Side-chain choices for a nanobody against a Pedobacter protease

The target is a clan AA aspartic protease from Pedobacter, or possibly one domain of it: MRTIAVPLTLINLQDDGFHLLVEIVVFGKKCFAVLDTGASRSVFDMALIKNNISELAYSEETQATTLFATSSTIQATIPKIKMGRLIIHDYETVALDLESVNQAYDQMGHPMIAGIIGSDVLLKYQAVINYNKLKLFLYSE

The binder is a nanobody with this starting sequence: QLQLVESGGGLVQAGGSMRLSCAASRNISSDLVGWHRQAPGKQRELVAKILFGATNYADSVKGRFTISRDNTKNTVYLQMNSLKVEDTAVYYCAAAKAFTEELYWGQGTQVTVSS

Predicted starting complex, target first:
């Protein structure tokens, strides 16, 4: 079992609380994702997926008009997600339009995000979120 | 489940002001909330949106309308100043929890601006 420590960034959303950002590498680019223990699955930004994956699967059954975008559910396989020394291969995901979130983050002077890391990844790698150290600890075999 | 109830619409003279309220059935501090409007014979259009205290406005209302949120009352407001006849529409509140695509709409409130 290997212990992996990944830096966390705490961002202040003023009266709307705080979010934790984790550094990841996806499609060879260093970026941030939101840690969301309330999310069952990890998801990635629609534009990021469309720009880096040519083979996409659209769900006919799920089409939503958000306040700020009309989107189809797009399914994709992310070849590699790196979190510190941890490498996740061939992660199956759905795309989510994060434009409004990223506009809000940018307006507040916060980094833009590539996605959300949810409970599926956190549970699989026995995650420990340490607010005192601002570190995410992951354990892999 | 999220229920949204708009209020505050009515008749107002051009150049006047009006404040719309959107009361939510739960805390919406993490939600993307927007005001849309639909004038007769036109498509529904986004007027203003708020997420995490960040705001954005349609060009046609910039400088005249202000969106704000009171998280203690689970309420989002639209302050409309310098109203014009072309602002006449049914105004709808809509919300989606951030990081999801599930969208909820209110019933709408009529705003009529007379010259």
């Amino acid at each position: 079992m290997r212990t992996i420590a990944v830096p966390l960034t705490l961002i202040n959303l003023q009266d709307d609380g705080f979010h934790l950002l984790v550094e990841i590498v996806v499609f060879g680019k260093k970026c941030f994702a939101v840690l969301d223990t309330g999310a069952s699955r990890s998801v990635f930004d629609m534009a990021l997926i469309k720009n880096n994956i040519s083979e996409l699967a659209y769900s006919e059954e799920t089409q939503a008009t958000t306040l700020f975008a009309t989107s189809s559910t797009i399914q994709a396989t992310i070849p590699k997600i790196k979190m510190g020394r941890l490498i996740i291969h061939d992660y199956e995901t759905v795309a989510l339009d994060l434009e409004s979130v990223n506009q809000a983050y940018d307006q507040m002077g916060h980094p833009m995000i590539a996605g959300i890391i949810g409970s599926d990844v956190l549970l699989k790698y026995q995650a420990v979120i340490n607010y005192n150290k601002l570190k995410l600890f992951l354990y892999s075999e | 489940q999220l229920q949204l109830v708009e209020s505050g619409g009515g008749l107002v003279q051009a150049g006047g002001s009006m404040r719309l309220s959107c009361a939510a059935s739960r805390n919406i501090s993490s939600d993307l909330v927007g005001w849309h409007r639909q004038a007769p014979g036109k498509q529904r259009e986004l007027v203003a949106k708020i997420l995490f205290g960040a705001t954005n406005y349609a060009d046609s209302v910039k400088g005249r309308f202000t969106i704000s949120r009171d998280n203690t009352k689970n309420t989002v407001y639209l302050q409309m100043n310098s109203l014009k006849v072309e602002d006449t529409a049914v105004y709808y509140c809509a919300a989606a929890k951030a990081f999801t695509e599930e969208l909820y709409w209110g019933q709408g409130t009529q705003v009529t601006v007379s010259s």

The site includes a target helix bearing Ser100, Val101, Ala104 and Tyr105, strand residues such as Leu13, Asp16 and His19, and a loop with Leu67 and Phe68. All structures and outcomes here are computed from models of the interface, not measured. Numbering is sequential along each chain and follows no antibody scheme. Each variant is compared with the parent sequence, meaning the best design so far.

What happens on changing alanine 54 to leucine in the binder's CDR2 loop, where it rests against target Ala104 and Gln107? Predicted affinity is lower, so alanine stays. The variant cannot be placed reliably on the target, but a plausible explanation is that leucine needs more room than the helix surface allows.

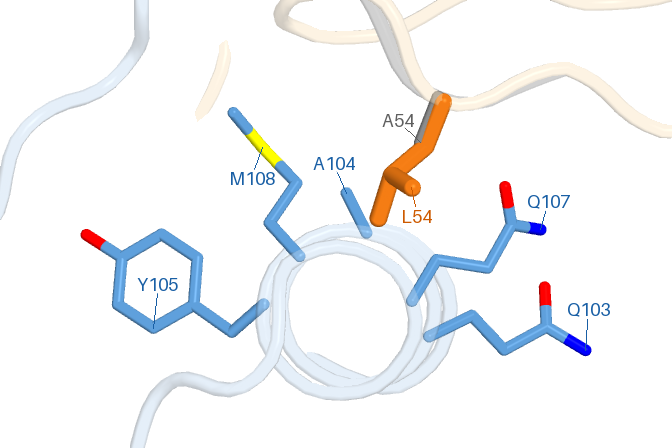
Binder alanine 54 (old, gray) to leucine (new, orange), laid onto the parent's pose, with target Ala104, Tyr105 and Gln107 in blue. These views use one predicted model apiece and draw its polar contacts as dashes; the text follows the consensus of the predictions, so the two can differ.

Binder Leu51, also in CDR2, lies against target Ser100, Val101 and Ala104. How does leucine 51 to lysine fare? The edit is expected to reduce affinity and is dropped. No dependable pose emerges, though burying a charge against this largely nonpolar patch would probably be costly.

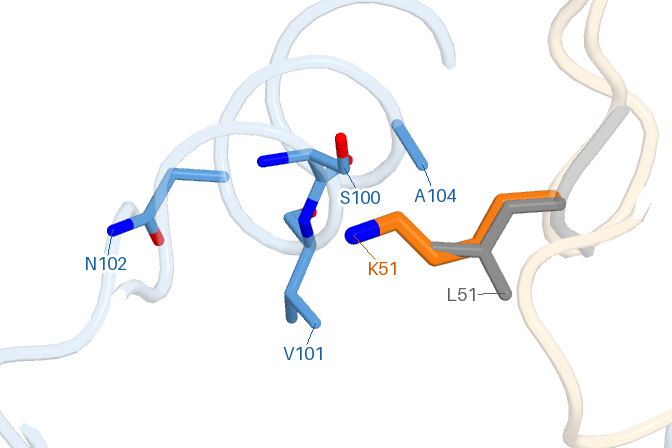
Binder leucine 51 to lysine, overlaid on the parent's pose beside target Ser100, Val101 and Ala104.

In CDR3, binder Ala96 only grazes target Leu67. What does alanine 96 to proline do? It lowers predicted affinity, and the parent sequence stands. There is no trustworthy pose to inspect. Proline restricts the backbone and lacks an amide hydrogen, so it may disturb the shape of CDR3.

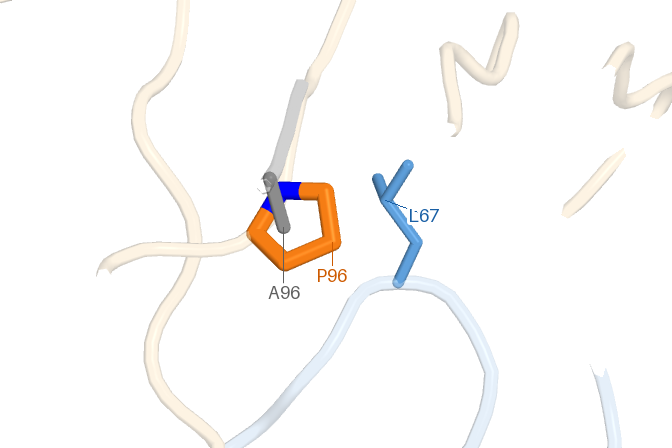
Binder alanine 96 to proline, placed on the parent's pose near target Leu67.

What follows from glycine 53 to arginine, at a binder CDR2 position that just brushes target Asp16? Predicted affinity is higher, and this variant becomes the parent sequence. Arg53 lies against target Asp15 and forms a salt bridge with it, while binder Phe52 gains contact with target Met108. A long polar side chain probably helps by reaching surface that glycine cannot.

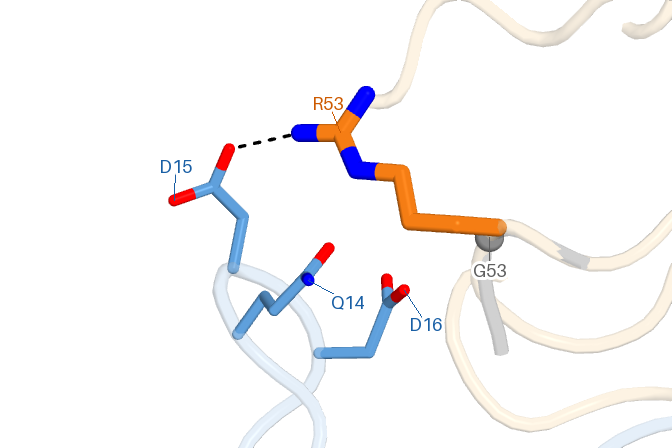
Binder glycine 53 to arginine, with target Gln14, Asp15 and Asp16.

Binder Lys49 in CDR2 donates hydrogen bonds to target Ser100 and Gln103. What is the effect of lysine 49 to tyrosine? Predicted affinity is far lower, so lysine is retained. The variant's placement is uncertain, but a rigid ring seems unlikely to reproduce the bonds made by lysine's flexible, charged tip.

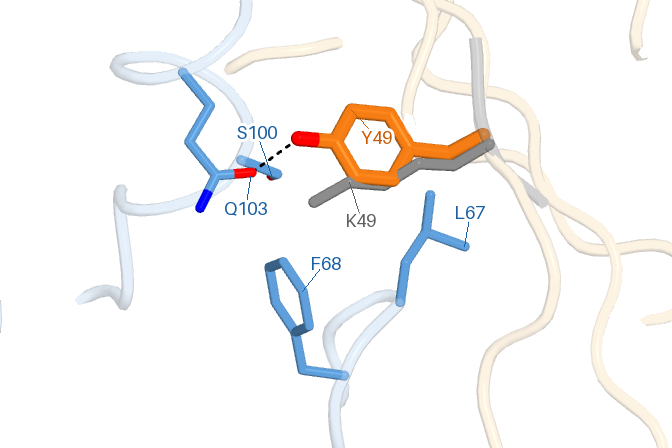
Binder lysine 49 to tyrosine, with target Phe68, Ser100 and Gln103.

Binder Arg53 now pairs with target Asp15. How does arginine 53 to glutamine compare? Predicted affinity is about the same, and arginine remains. Gln53 contacts target Gln14 and Met108 and hydrogen bonds to Asp16. The salt bridge therefore appears replaceable, with a neutral polar side chain finding other partners nearby.

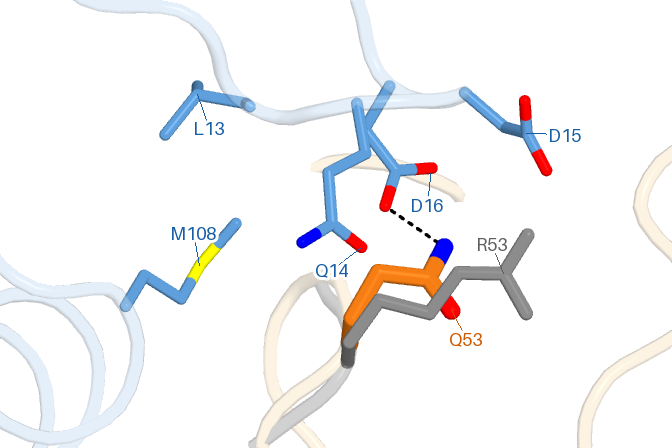
Binder arginine 53 to glutamine, with target Gln14, Asp15, Asp16 and Met108.

Next door, binder Phe52 sits among target Leu13, Asp16, His19, Tyr105 and Met108. What comes of phenylalanine 52 to tyrosine? This edit is expected to enhance affinity and is carried forward. Tyr52 keeps those neighbours except His19, and binder Phe99 picks up target Leu98. A ring with a hydroxyl may suit this partly polar pocket, although no new hydrogen bond from it accounts for the gain.

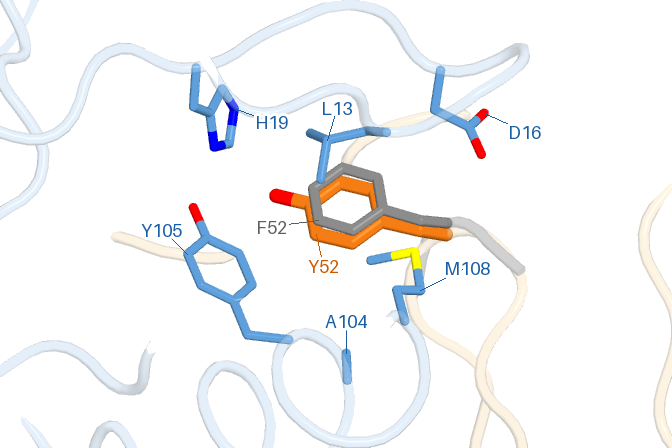
Binder phenylalanine 52 to tyrosine, with target Leu13, Asp16, His19, Tyr105 and Met108.

In this parent sequence, binder Arg53 touches and hydrogen bonds to target Gln14. What about arginine 53 to tyrosine? Predicted affinity is lower, and the edit is set aside. Tyr53 meets target Leu13 and Asp16, bonding to the latter's backbone, and the nanobody shifts. Contacts appear elsewhere, including a hydrogen bond from binder Ser30 to target Asp36. However, binder Leu32 leaves target Leu67 and Ser100, and binder Lys49 loses its bond to that serine. Accommodating the ring may cost more than the new contacts return.

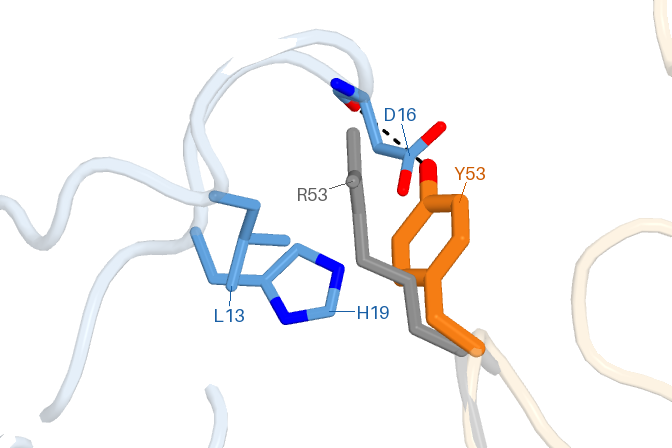
Binder arginine 53 to tyrosine, with the parent laid onto the variant's pose near target Leu13, Asp16 and His19.

Binder Lys49 leans on target Phe68 while bonding to Ser100 and Gln103. What does reversing its charge, lysine 49 to glutamate, do? The reversal is expected to reduce affinity, so it is not kept. The pose moves and Glu49 hydrogen bonds to target Ser71 and Thr73 instead. Binder Arg69 loses a salt bridge with target Asp16, and binder Phe99 loses target Leu98. Together with the tyrosine result at position 49, this suggests that lysine helps hold the nanobody against the helix.

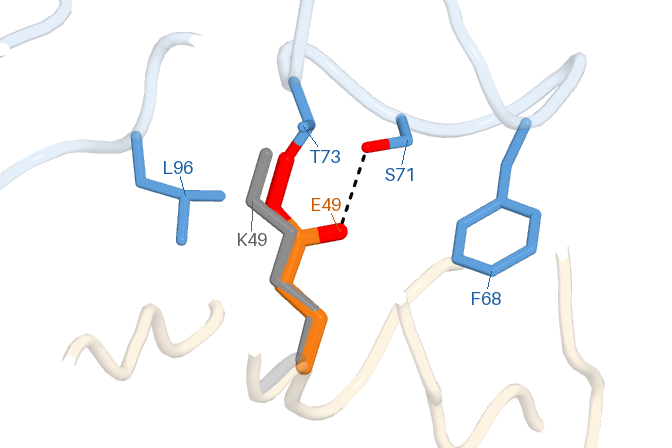
Binder lysine 49 to glutamate, with the parent laid onto the variant's pose near target Phe68, Ser71 and Thr73.

In CDR3, binder Glu101 touches target Leu96. How does glutamate 101 to leucine turn out? Predicted affinity is essentially unchanged, and the parent sequence keeps glutamate. The new side chain touches the same target leucine, so the carbon portion of glutamate may already supply what this contact needs.

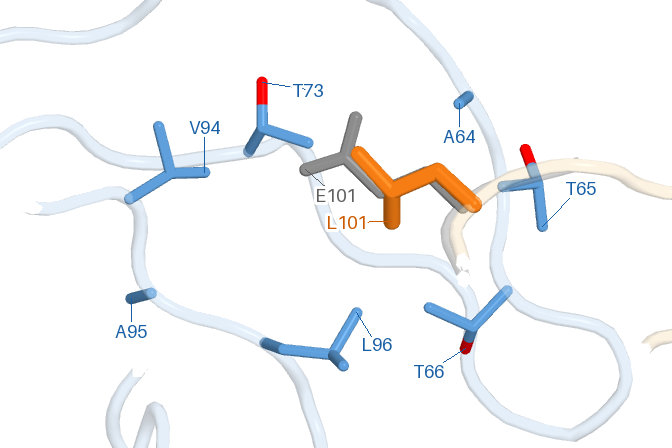
Binder glutamate 101 to leucine, with target Thr66, Ala95 and Leu96.

Binder Ala96 currently has no consistent contact with the target. What results from alanine 96 to glutamine? The variant has higher predicted affinity and takes over as the parent sequence. Gln96 has no consistent partner either, and binder Phe99 loses its contact with target Leu98. The contacts do not explain the gain, though an effect on CDR3 shape is possible.

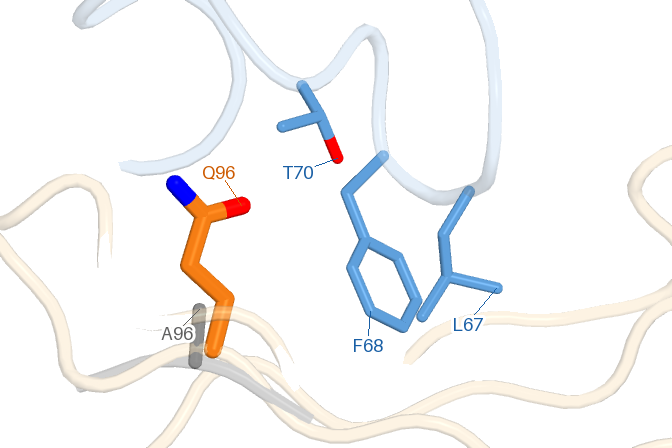
Binder alanine 96 to glutamine, with target Leu67, Phe68 and Thr70.

What does tyrosine 52 to methionine do, given that this binder ring lies among target Leu13, Asp16, Tyr105 and Met108? It is expected to reduce affinity greatly, and tyrosine stays. No reliable pose is available. Since phenylalanine and tyrosine both serve here, the pocket probably prefers a broad aromatic face to a slender, flexible chain.

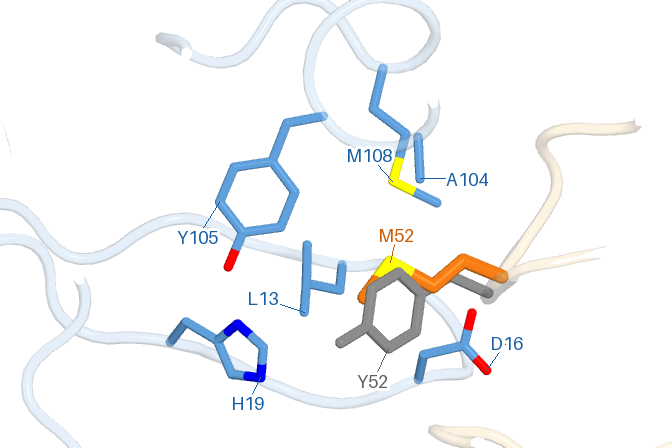
Binder tyrosine 52 to methionine, with target Leu13, Asp16, Tyr105 and Met108.

In CDR1, binder Leu32 contacts target Phe68 and Ser100. How does leucine 32 to glycine compare? Lower predicted affinity leaves the parent sequence in place. Gly32 makes only a glancing contact with target Leu67. Removing the side chain likely leaves a gap at the interface and may also loosen the backbone.

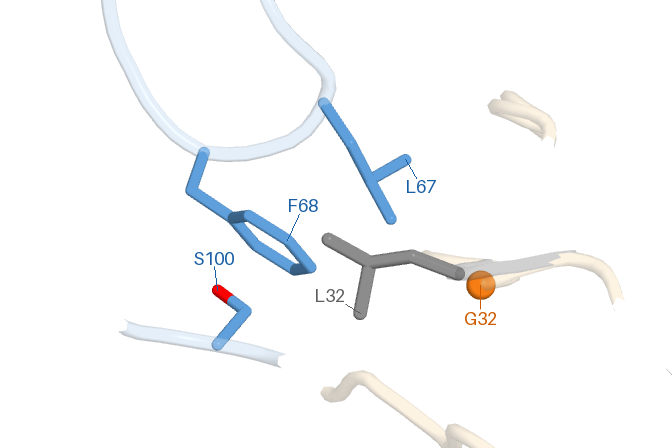
Binder leucine 32 to glycine, with target Leu67, Phe68 and Ser100.

Binder Gln96 has no regular partner on the target. What happens with glutamine 96 to proline? Predicted affinity is much lower, and glutamine is kept. The modelled placement is again unreliable. With no steady side-chain contact to lose, a backbone effect within CDR3 is the likelier cause.

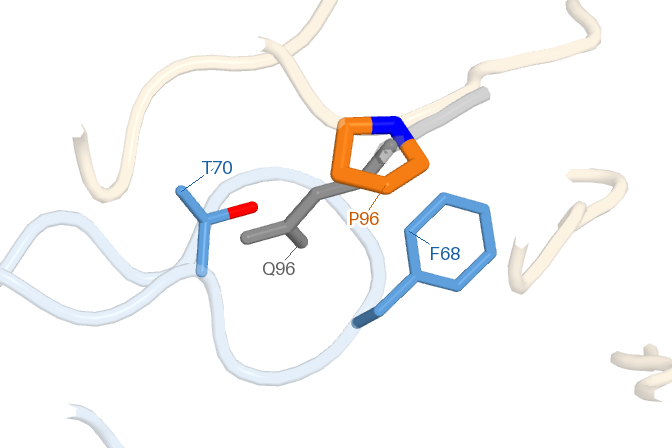
Binder glutamine 96 to proline, overlaid on the parent's pose near target Phe68 and Thr70.

Further along CDR3, binder Leu103 rests on target Thr66 and Leu67. What is the effect of leucine 103 to glutamine? Predicted affinity holds roughly level, and the edit is not adopted. The new glutamine keeps only the Leu67 contact, while binder framework residue His36 gains target Phe68. This position seems to tolerate a polar side chain of similar size.

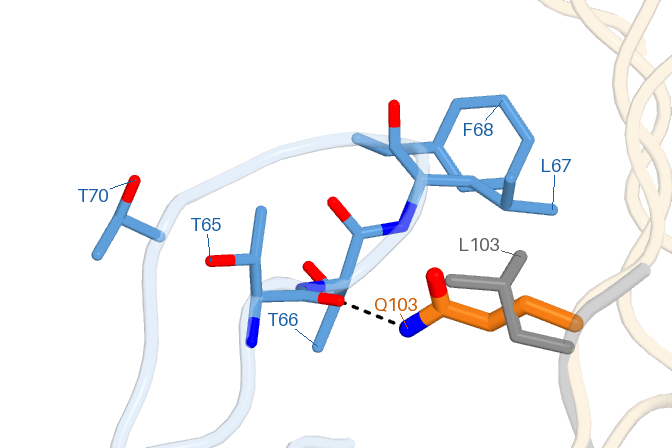
Binder leucine 103 to glutamine, with target Thr66, Leu67 and Phe68.

Binder Leu32 still touches target Phe68 and Ser100. What does leucine 32 to isoleucine bring? Predicted affinity is higher, so isoleucine joins the parent sequence. Ile32 retains only the contact with target Ser100, so the contacts offer no clear explanation. Branching closer to the backbone may steady this part of the binder.

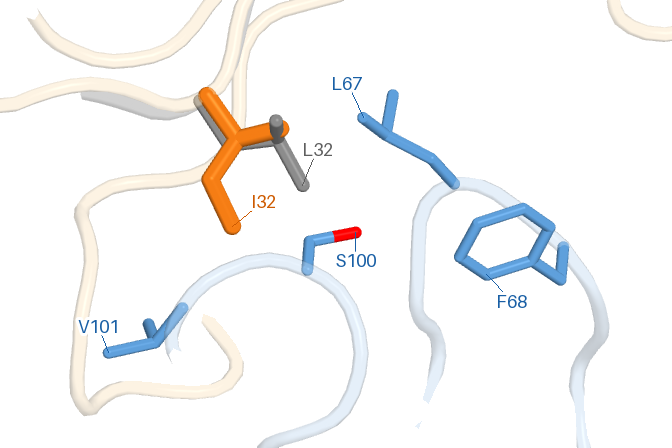
Binder leucine 32 to isoleucine, with target Phe68, Ser100 and Val101.

With that isoleucine present, binder Gln96 lightly brushes target Leu67. How does glutamine 96 to proline fare in this setting? It is expected to reduce affinity sharply and is discarded. Once more the pose is uncertain. Proline loses ground in each background tested, which supports the inference that CDR3 needs a backbone arrangement it cannot provide.

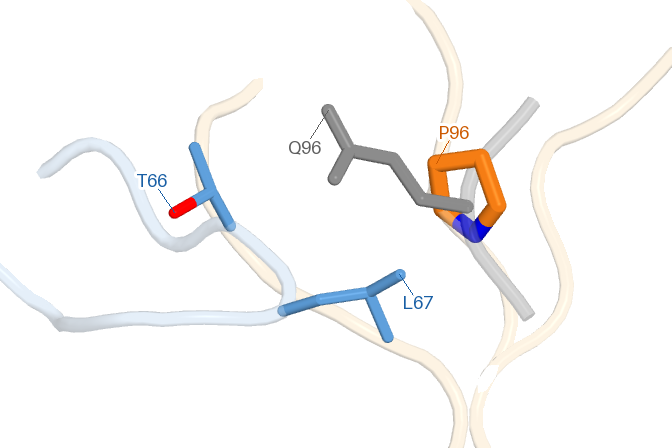
Binder glutamine 96 to proline, placed on the parent's pose near target Thr66 and Leu67.

The best design overall carries leucine 32 to isoleucine, phenylalanine 52 to tyrosine, glycine 53 to arginine and alanine 96 to glutamine. Its predicted affinity is far higher than that of the starting design, and its interface is modelled with moderate confidence.

Its sequence is: QLQLVESGGGLVQAGGSMRLSCAASRNISSDIVGWHRQAPGKQRELVAKILYRATNYADSVKGRFTISRDNTKNTVYLQMNSLKVEDTAVYYCAAQKAFTEELYWGQGTQVTVSS

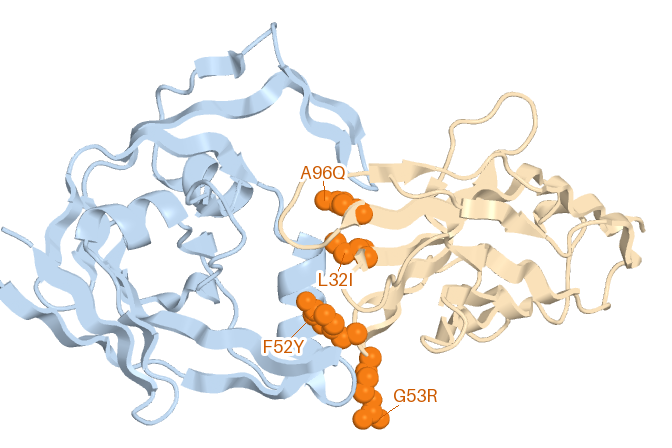
The whole final complex, with the target pale blue, the binder pale orange and side chains that differ from the start as orange spheres.

Against this target, the predictions favor a binder whose CDR2 fits closely along the helix: Lys49 to hydrogen bond with target Ser100 and Gln103, nonpolar Leu51 against target Val101 and Ala104, and small Ala54 beside target Gln107. They favor an aromatic ring at binder position 52, preferably tyrosine, and a flexible polar side chain at 53, either arginine or glutamine. Isoleucine at binder position 32 and glutamine at 96 are also preferred, for reasons the contacts leave open.

Binder Phe99 sits among target His19, Val34, Val101, Ile113 and Ile116, while the binder's framework meets the target loop through His36 and Leu46 and target Asp16 through Arg69 and Asn71, though no variant tests these positions. Binder positions 101 and 103 accept the substitutions tried with little predicted effect. The predictions argue against tyrosine or glutamate at binder position 49, lysine at 51, methionine at 52, tyrosine at 53, leucine at 54, glycine at 32 and, consistently, proline at 96.